# Recognition of carbamate kinase by a minibinder

The target is a bacterial carbamate kinase: MAKIVVALGGNALQSKGKVSAADQKAVAKETAEKLVEVINQGHQLVIVHGNGPQVGNILLGQHSIASEAAPAMPLDTCGAMSQGSIGYWLQQALNNAFHKNNLNDQAVAIVTQTVVDEHDPKFLTPEKPIGPFYDSEAEAVKTSNGQDYIFREDSGRGWRRVVASPSPLEIVETKAIKALTDAGVTLIVAGGGGIPVIKRADGSYQGIEAVIDKDLSAALIAKHIGADRFIILTTVAAVKLGFGTPEETSLGVASSDDISRYIDEGQFGAGSMLPKVQAAQRFVTDSGNNAVIGELSDIEAIVAGRAGTIITP

The starting binder is: MKEMSEEDKELLKFLEKVYRIVEKDNKVLGKIMKEYLEEIKAGNFEEPLEMARKMAEKYLEEMDESFLDN

Modelled complex:
Amino acid sequence: MAKIVVALGGNALQSKGKVSAADQKAVAKETAEKLVEVINQGHQLVIVHGNGPQVGNILLGQHSIASEAAPAMPLDTCGAMSQGSIGYWLQQALNNAFHKNNLNDQAVAIVTQTVVDEHDPKFLTPEKPIGPFYDSEAEAVKTSNGQDYIFREDSGRGWRRVVASPSPLEIVETKAIKALTDAGVTLIVAGGGGIPVIKRADGSYQGIEAVIDKDLSAALIAKHIGADRFIILTTVAAVKLGFGTPEETSLGVASSDDISRYIDEGQFGAGSMLPKVQAAQRFVTDSGNNAVIGELSDIEAIVAGRAGTIITP
Amino acid sequence: MKEMSEEDKELLKFLEKVYRIVEKDNKVLGKIMKEYLEEIKAGNFEEPLEMARKMAEKYLEEMDESFLDN
Repeated sequence: MAKIVVALGGNALQSKGKVSAADQKAVAKETAEKLVEVINQGHQLVIVHGNGPQVGNILLGQHSIASEAAPAMPLDTCGAMSQGSIGYWLQQALNNAFHKNNLNDQAVAIVTQTVVDEHDPKFLTPEKPIGPFYDSEAEAVKTSNGQDYIFREDSGRGWRRVVASPSPLEIVETKAIKALTDAGVTLIVAGGGGIPVIKRADGSYQGIEAVIDKDLSAALIAKHIGADRFIILTTVAAVKLGFGTPEETSLGVASSDDISRYIDEGQFGAGSMLPKVQAAQRFVTDSGNNAVIGELSDIEAIVAGRAGTIITP
Repeated sequence: MKEMSEEDKELLKFLEKVYRIVEKDNKVLGKIMKEYLEEIKAGNFEEPLEMARKMAEKYLEEMDESFLDN
């Protein structure tokens, strides 16, 4: 029996180009059916997921129909709305899969807030893309409806809004998450990295507009609940060295020191693999337990220690 | 002896645009792309142009998938 935190990649939530609720529910069903194998093997599951495409679409809808009677919701509220929609899709899919497998388990999604530092330098350099591509900066700026949004050309593919992505410091709901995990509930938490909040001098919380990296939030969750394993599921079966080059190779096992060396060599892109290996490194350093980066289709072998990139202390 | 076609010239422009983004994001990939781009500009372009195209396409696919990841 192991307590396993799984960070779900976006292809576990949505197929490229398929944006309807029906399409996303179908992907959630497939994902849940694979994740039930973790529970069938006697392990406890805690899920953290992203929201990049979903929060972008929610924002677009909000600004498209905004009026005095129905004002547009800010980014942190749209993040909370995405925890509701994605959480609902995953929670239902998991409970249906539990029933189908004659399991008496229950999945529950929790609206989760993540404390950040209001002085985090990342607020000065917004770089996290959200929302759709626009053909030009002028078209992108037009959609902002007078808001002071920042847009950036994304890899020659068009223009997208960028937002701040500060580091996660704390999970507000840690006590409830730990209590429910200890009671054997399958949890879906910190969706989209969690709703970003700051802690004021009087101890109260205030929302702030950002999108937090879900892999970093997942590592923080794993630390706080004392997880035995941390698994990041993404689009590759293993971490690559020399990614995209003719000399590309798969990484099997790497210590925390190896990961530091590969980061210094510039092996990992900041917009892709770097936050995943950093999250894994934080977990193994904090816990002394292994982390794995791999793909959802290999989940049974990953849990058995036979697939993915295994990162050790 | 062969000159670059108009299609090859347009592809090179696209690859240089992608390279400027890659070099800031992924140092290892950027270094190798730069080497192919330099070879193309020196006149040896047929195979290096195809290699650079494949590298750029793989990078762009990864960026699309990373957007879905978070």

All structures and binding effects described here are computed rather than measured, and the predictions may be mistaken.

## M63T/L68Y

The M63T/L68Y mutant comes out level with the starting design in the prediction. In the binder's third helix, Thr63 trades methionine's contact with target Gly271 for a hydrogen bond to target Arg157. Tyr68 lies against target Gly10, Lys16 and Pro53 just as leucine does, keeping the backbone hydrogen bond to Gly10. The larger ring finds no new partner, and the starting design remains the current lead.

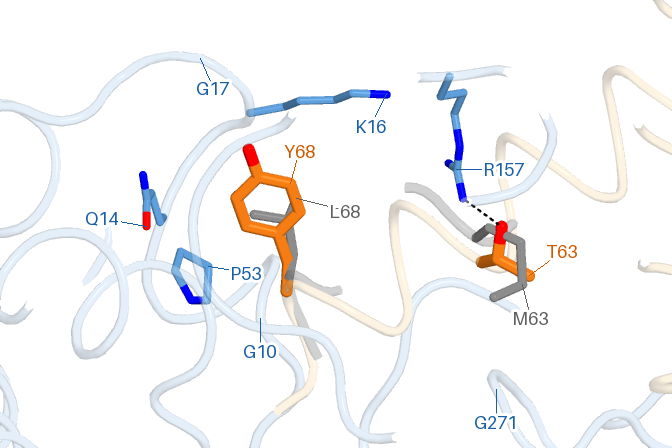
L68Y and M63T near target Gly10, Lys16, Pro53, Arg157 and Gly271, with old side chains gray, new ones orange and target residues blue. Dashes in these pictures mark polar contacts in a single prediction; a bond that most other predictions lack is treated as absent in the text.

## V28S/D69E

With V28S/D69E, the design falls behind in the prediction. Ser28, in the second helix, preserves valine's contacts with target Gly266 and Gln267 but offers less nonpolar surface. Near the binder's C-terminus, Glu69 retains aspartate's hydrogen bond to target Thr234 and salt bridge to Lys276. It adds a bridge to Lys214 but loses the hydrogen bond to the Gly10 backbone. The longer acid may fit less well, although Ser28 could also be responsible.

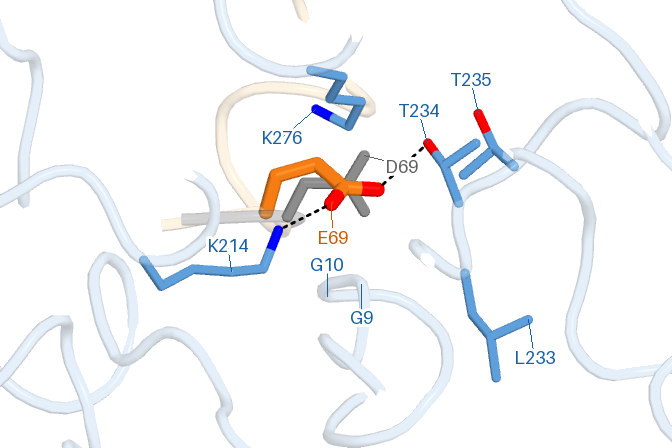
D69E among target Gly10, Lys214, Thr234 and Lys276.

## K54Y/F67D

K54Y/F67D comes out ahead in the prediction. Both changes lie in the third helix. Tyr54 only grazes target Gly244, where lysine has no lasting contact. Phe67 rests against target Gly52, Pro53 and Arg160, whereas Asp67 forms salt bridges with Arg157 and Arg160. Pairing with these arginines plausibly outweighs the lost packing and the like charge of nearby target Asp154, though neither change is tested alone. This mutant becomes the current lead.

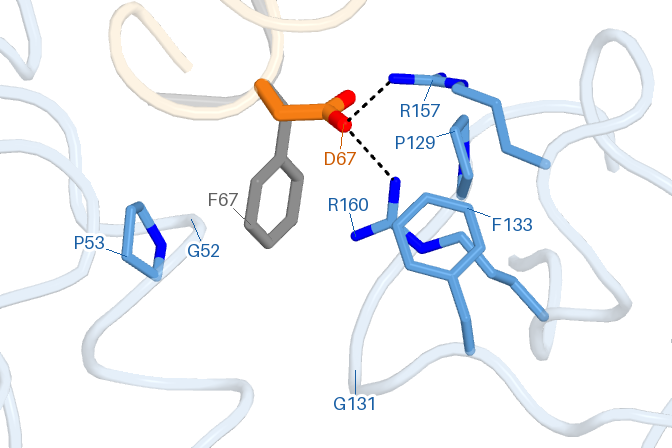
F67D beside target Pro53, Arg157 and Arg160.

## Y59R/D64P

The prediction puts Y59R/D64P far behind the current lead, and the mutant has no reliably placed binding pose. In the lead's third helix, Tyr59 brushes target Ser155 and Phe243, while Asp64 forms salt bridges with target Lys16 and Arg157. Proline removes that charge and may distort the helix. Arginine at 59 also brings positive charge toward a basic region, so either change could do the damage.

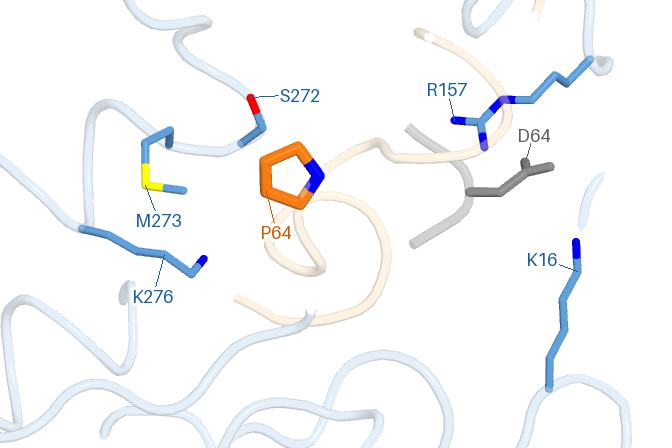
D64P, laid onto the earlier design's pose, near target Lys16 and Arg157.

## K27R/V28I/D69A

K27R/V28I/D69A comes out behind in the prediction. The second helix gains contacts: Arg27 hydrogen-bonds to the backbone of target Asp264, and Ile28 extends valine's packing to target Glu265. Ala69, however, cannot make aspartate's bonds to target Thr234 and Lys276, and the neighboring binder Asn70 loses its backbone bond to target Asn51. The loosened C-terminus probably costs more than the second helix gains.

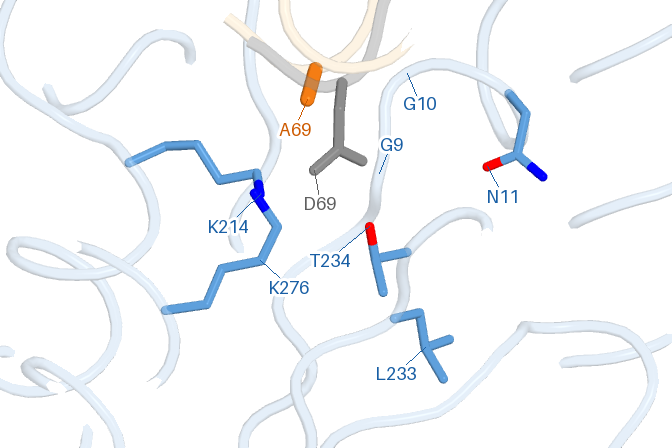
D69A near target Lys214, Thr234 and Lys276.

## D25M/Y59D

D25M/Y59D lands far behind in the prediction, with no dependable pose. In the current lead, Asp25 at the end of the first helix hydrogen-bonds to the backbone of target Ala270 and Gly271, a role poorly suited to methionine's side chain. Tyr59 contacts the target only lightly, yet both mutants that give it a charge lose their pose. Its ring may support the binder's own fold, but the accompanying changes leave this uncertain.

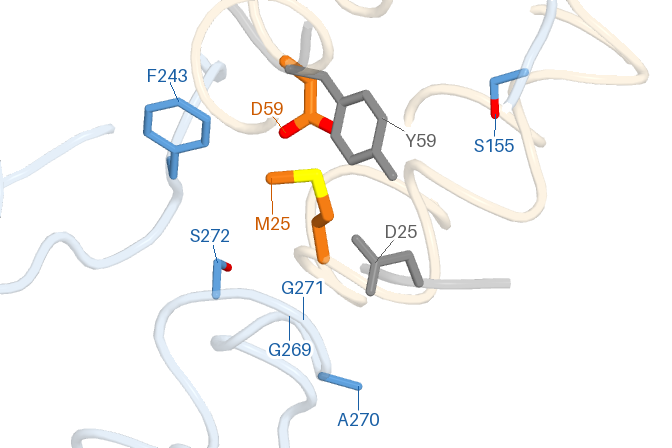
D25M and Y59D with target Ser155, Phe243, Ala270 and Gly271.

## D25E/D69A

The D25E/D69A mutant trails the current lead in the prediction. Glu25 keeps the charge but loses aspartate's side-chain bonds to target Ala270 and Gly271, leaving a backbone-to-backbone bond with Ala270. Ala69 merely rests on target Gly9, without the links to Thr234 and Lys276. Binder Leu68 and Asn70 also lose backbone bonds to the target. Both aspartates appear to hold their segments in place, and their contributions cannot be separated here.

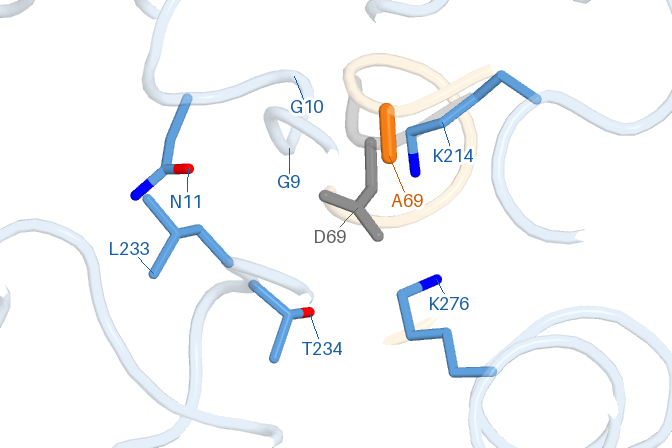
D69A beside target Gly9, Thr234 and Lys276.

## L60F/E65V

For L60F/E65V, the prediction comes out far behind the current lead. In the third helix, Phe60 makes weaker contact with target Ser155 than leucine does, and Val65 sits against target Thr235 as glutamate does. Binder Asp69 loses its backbone bond to target Lys214 and its packing against Thr234. These modest differences do not explain so large a drop, though β-branched valine is generally unfavorable in helices.

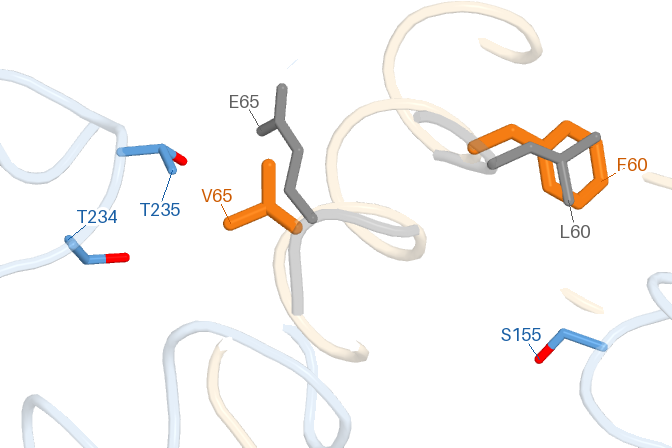
L60F and E65V near target Ser155, Thr234 and Thr235.

## A52L/E62Y/D67F

A52L/E62Y/D67F comes out about even in the prediction, so the current lead stays. Position 52 has no steady target contact with either side chain. Tyr62 gives up glutamate's hydrogen bond to target Ser272 but adds packing against Val236. Phe67 exchanges the arginine salt bridges for contact with target Pro53, Phe133 and Arg160. Aromatic packing may compensate for the lost polar bonds, so an acid at 67 does not seem indispensable.

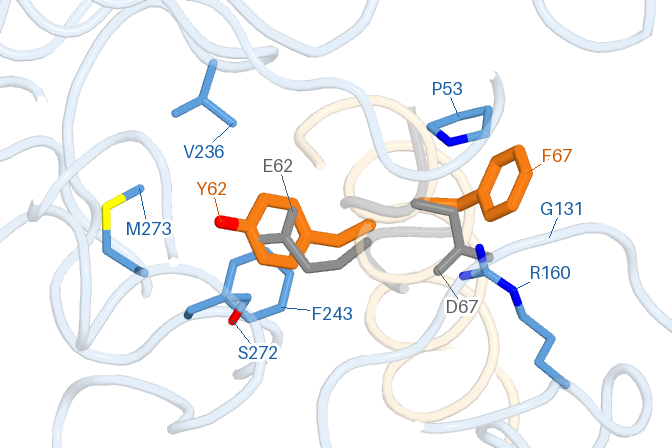
D67F and E62Y with target Pro53, Arg160, Val236, Phe243 and Ser272.

## D25S/D67I

In the prediction, D25S/D67I slips behind. Ser25 bonds to target Ala270 through its backbone, but its short side chain does not reproduce aspartate's bonds to that loop. Ile67 lies against target Phe133 and Arg160, with neither aspartate's salt bridges nor phenylalanine's contact with Pro53. Each position gives up polar interactions, and both may contribute to the decline.

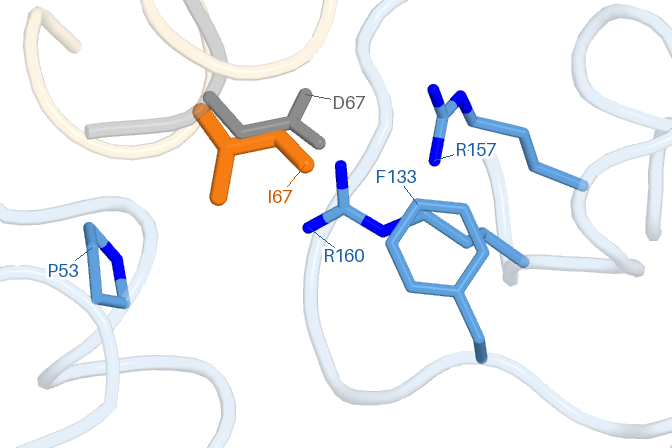
D67I near target Pro53, Phe133, Arg157 and Arg160.

## V28G/D67E

V28G/D67E also comes out behind in the prediction. Glu67 preserves the salt bridges to target Arg157 and Arg160. Gly28 keeps the backbone bond to target Gly266 but loses valine's packing against Gly266 and Gln267, and binder Lys27 and Leu60 lose packing contacts too. Glycine is the likelier cause, since it removes a side chain and tends to destabilize helices, but a cost from the longer acid cannot be excluded.

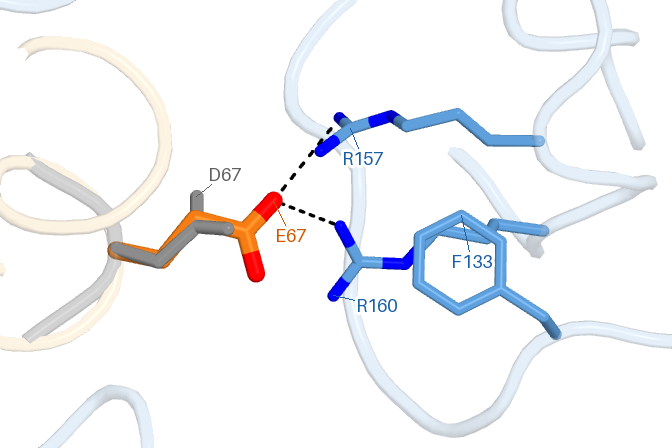
D67E beside target Phe133, Arg157 and Arg160.

## I21D/K58R

The I21D/K58R mutant moves ahead in the prediction. In the first helix, Ile21 simply rests against target Ser155, while Asp21 hydrogen-bonds to both its side chain and its backbone. In the third helix, Arg58 maintains lysine's packing on target Phe243 and Gly244 and forms a salt bridge to Glu248 that the lead lacks. Together these bonds seem to outweigh Asp21's closeness to target Asp154 and some lost contacts at binder Leu68 and Asp69. Both changes pass into the new current lead.

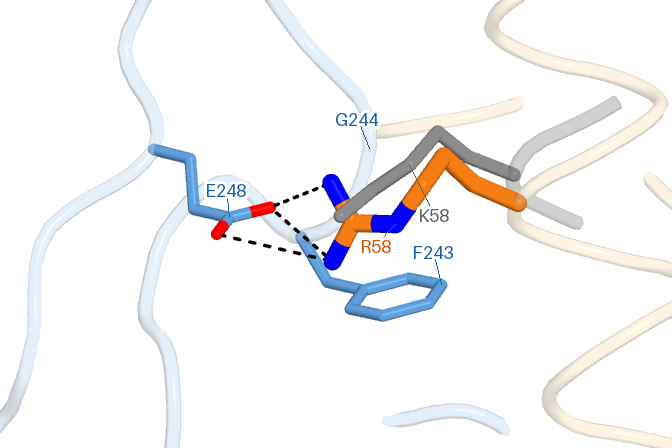
K58R alongside target Phe243, Gly244 and Glu248.

## D21Y/D25M

D21Y/D25M drops behind the current lead in the prediction. Tyr21 hydrogen-bonds to target Glu153 and spreads over Ser155 and Gly156, but gives up aspartate's bonds to Ser155. Met25 keeps the backbone bond and packing with target Ala270 while losing the side-chain bonds to Ala270 and Gly271. Extra bulk apparently does not replace well-placed carboxylates along these loops.

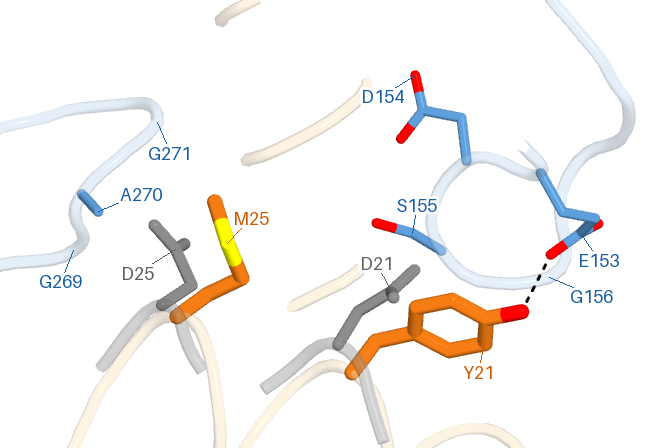
D21Y and D25M with target Glu153, Ser155, Gly156, Ala270 and Gly271.

## I32A/M63Q/S66A

I32A/M63Q/S66A comes out ahead in the prediction and becomes the current lead. Ala32, in the second helix, still touches target Thr245. Gln63, like methionine, is peripheral, skimming target Arg157 and Ser272. Ala66 stays against Ser272 but loses serine's hydrogen bond to the backbone of target Gly271. The contacts do not account for the gain. Alanine's preference for helices, or reduced crowding, might contribute.

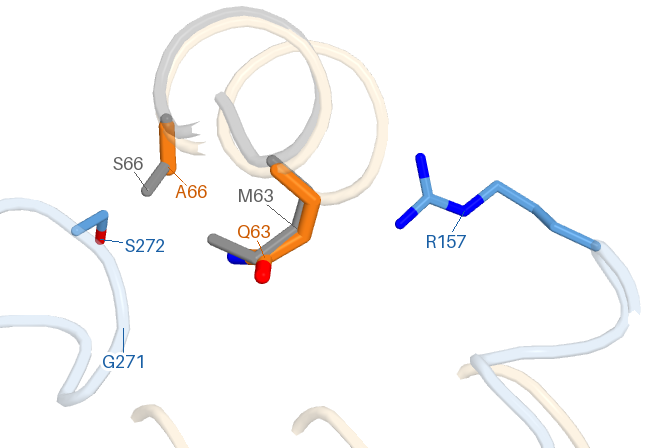
S66A and M63Q near target Arg157, Gly271 and Ser272.

## K31E/E62A

The prediction leaves K31E/E62A roughly level, and the current lead is retained. Position 31, in the second helix, has no persistent target contact with either charge. Ala62 still touches target Phe243 but loses glutamate's packing and hydrogen bond with Ser272. As with Tyr62, the result suggests that this bond is dispensable.

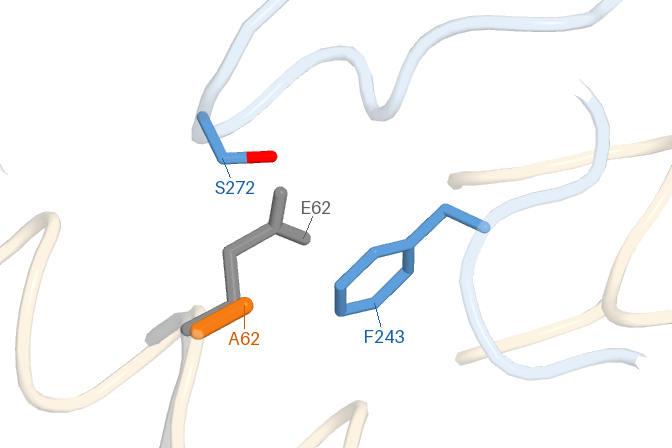
E62A beside target Phe243 and Ser272.

## The resulting design

The best design overall carries I21D/I32A/K54Y/K58R/M63Q/S66A/F67D. It comes out far ahead of the starting binder in the prediction, with a confidently modelled interface.

Its sequence is: MKEMSEEDKELLKFLEKVYRDVEKDNKVLGKAMKEYLEEIKAGNFEEPLEMARYMAERYLEEQDEADLDN

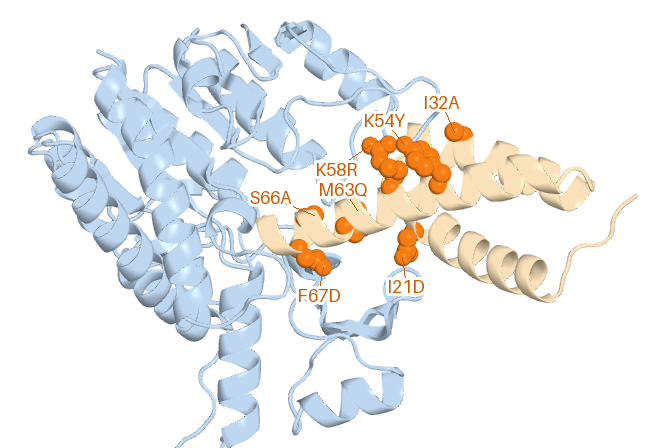
The final complex, with the target pale blue, the binder pale orange and side chains that differ from the start as orange spheres.

## What this target wants from a binder

The predictions favor short acidic side chains facing the target's loops and basic residues, although every inference rests on combined changes. Binder Asp25 bonds to the backbone of target Ala270 and Gly271, and Asp69 links target Gly10, Thr234 and Lys276. Every mutant replacing either falls behind, even with glutamate. Binder Asp21 suits target Ser155, and Asp64 pairs with target Lys16 and Arg157. At binder position 67, aspartate pairs with target Arg160, though phenylalanine can hold its own alongside other changes.

Elsewhere, the predictions favor binder Arg58 opposite target Glu248, Val28 against target Gly266 and Gln267, and alanines at binder positions 32 and 66. Binder positions 31, 52, 62, 63 and 68 appear more tolerant. The largest predicted losses argue against a charge at 59, especially together with proline at 64 or methionine at 25, and against combining Phe60 with Val65.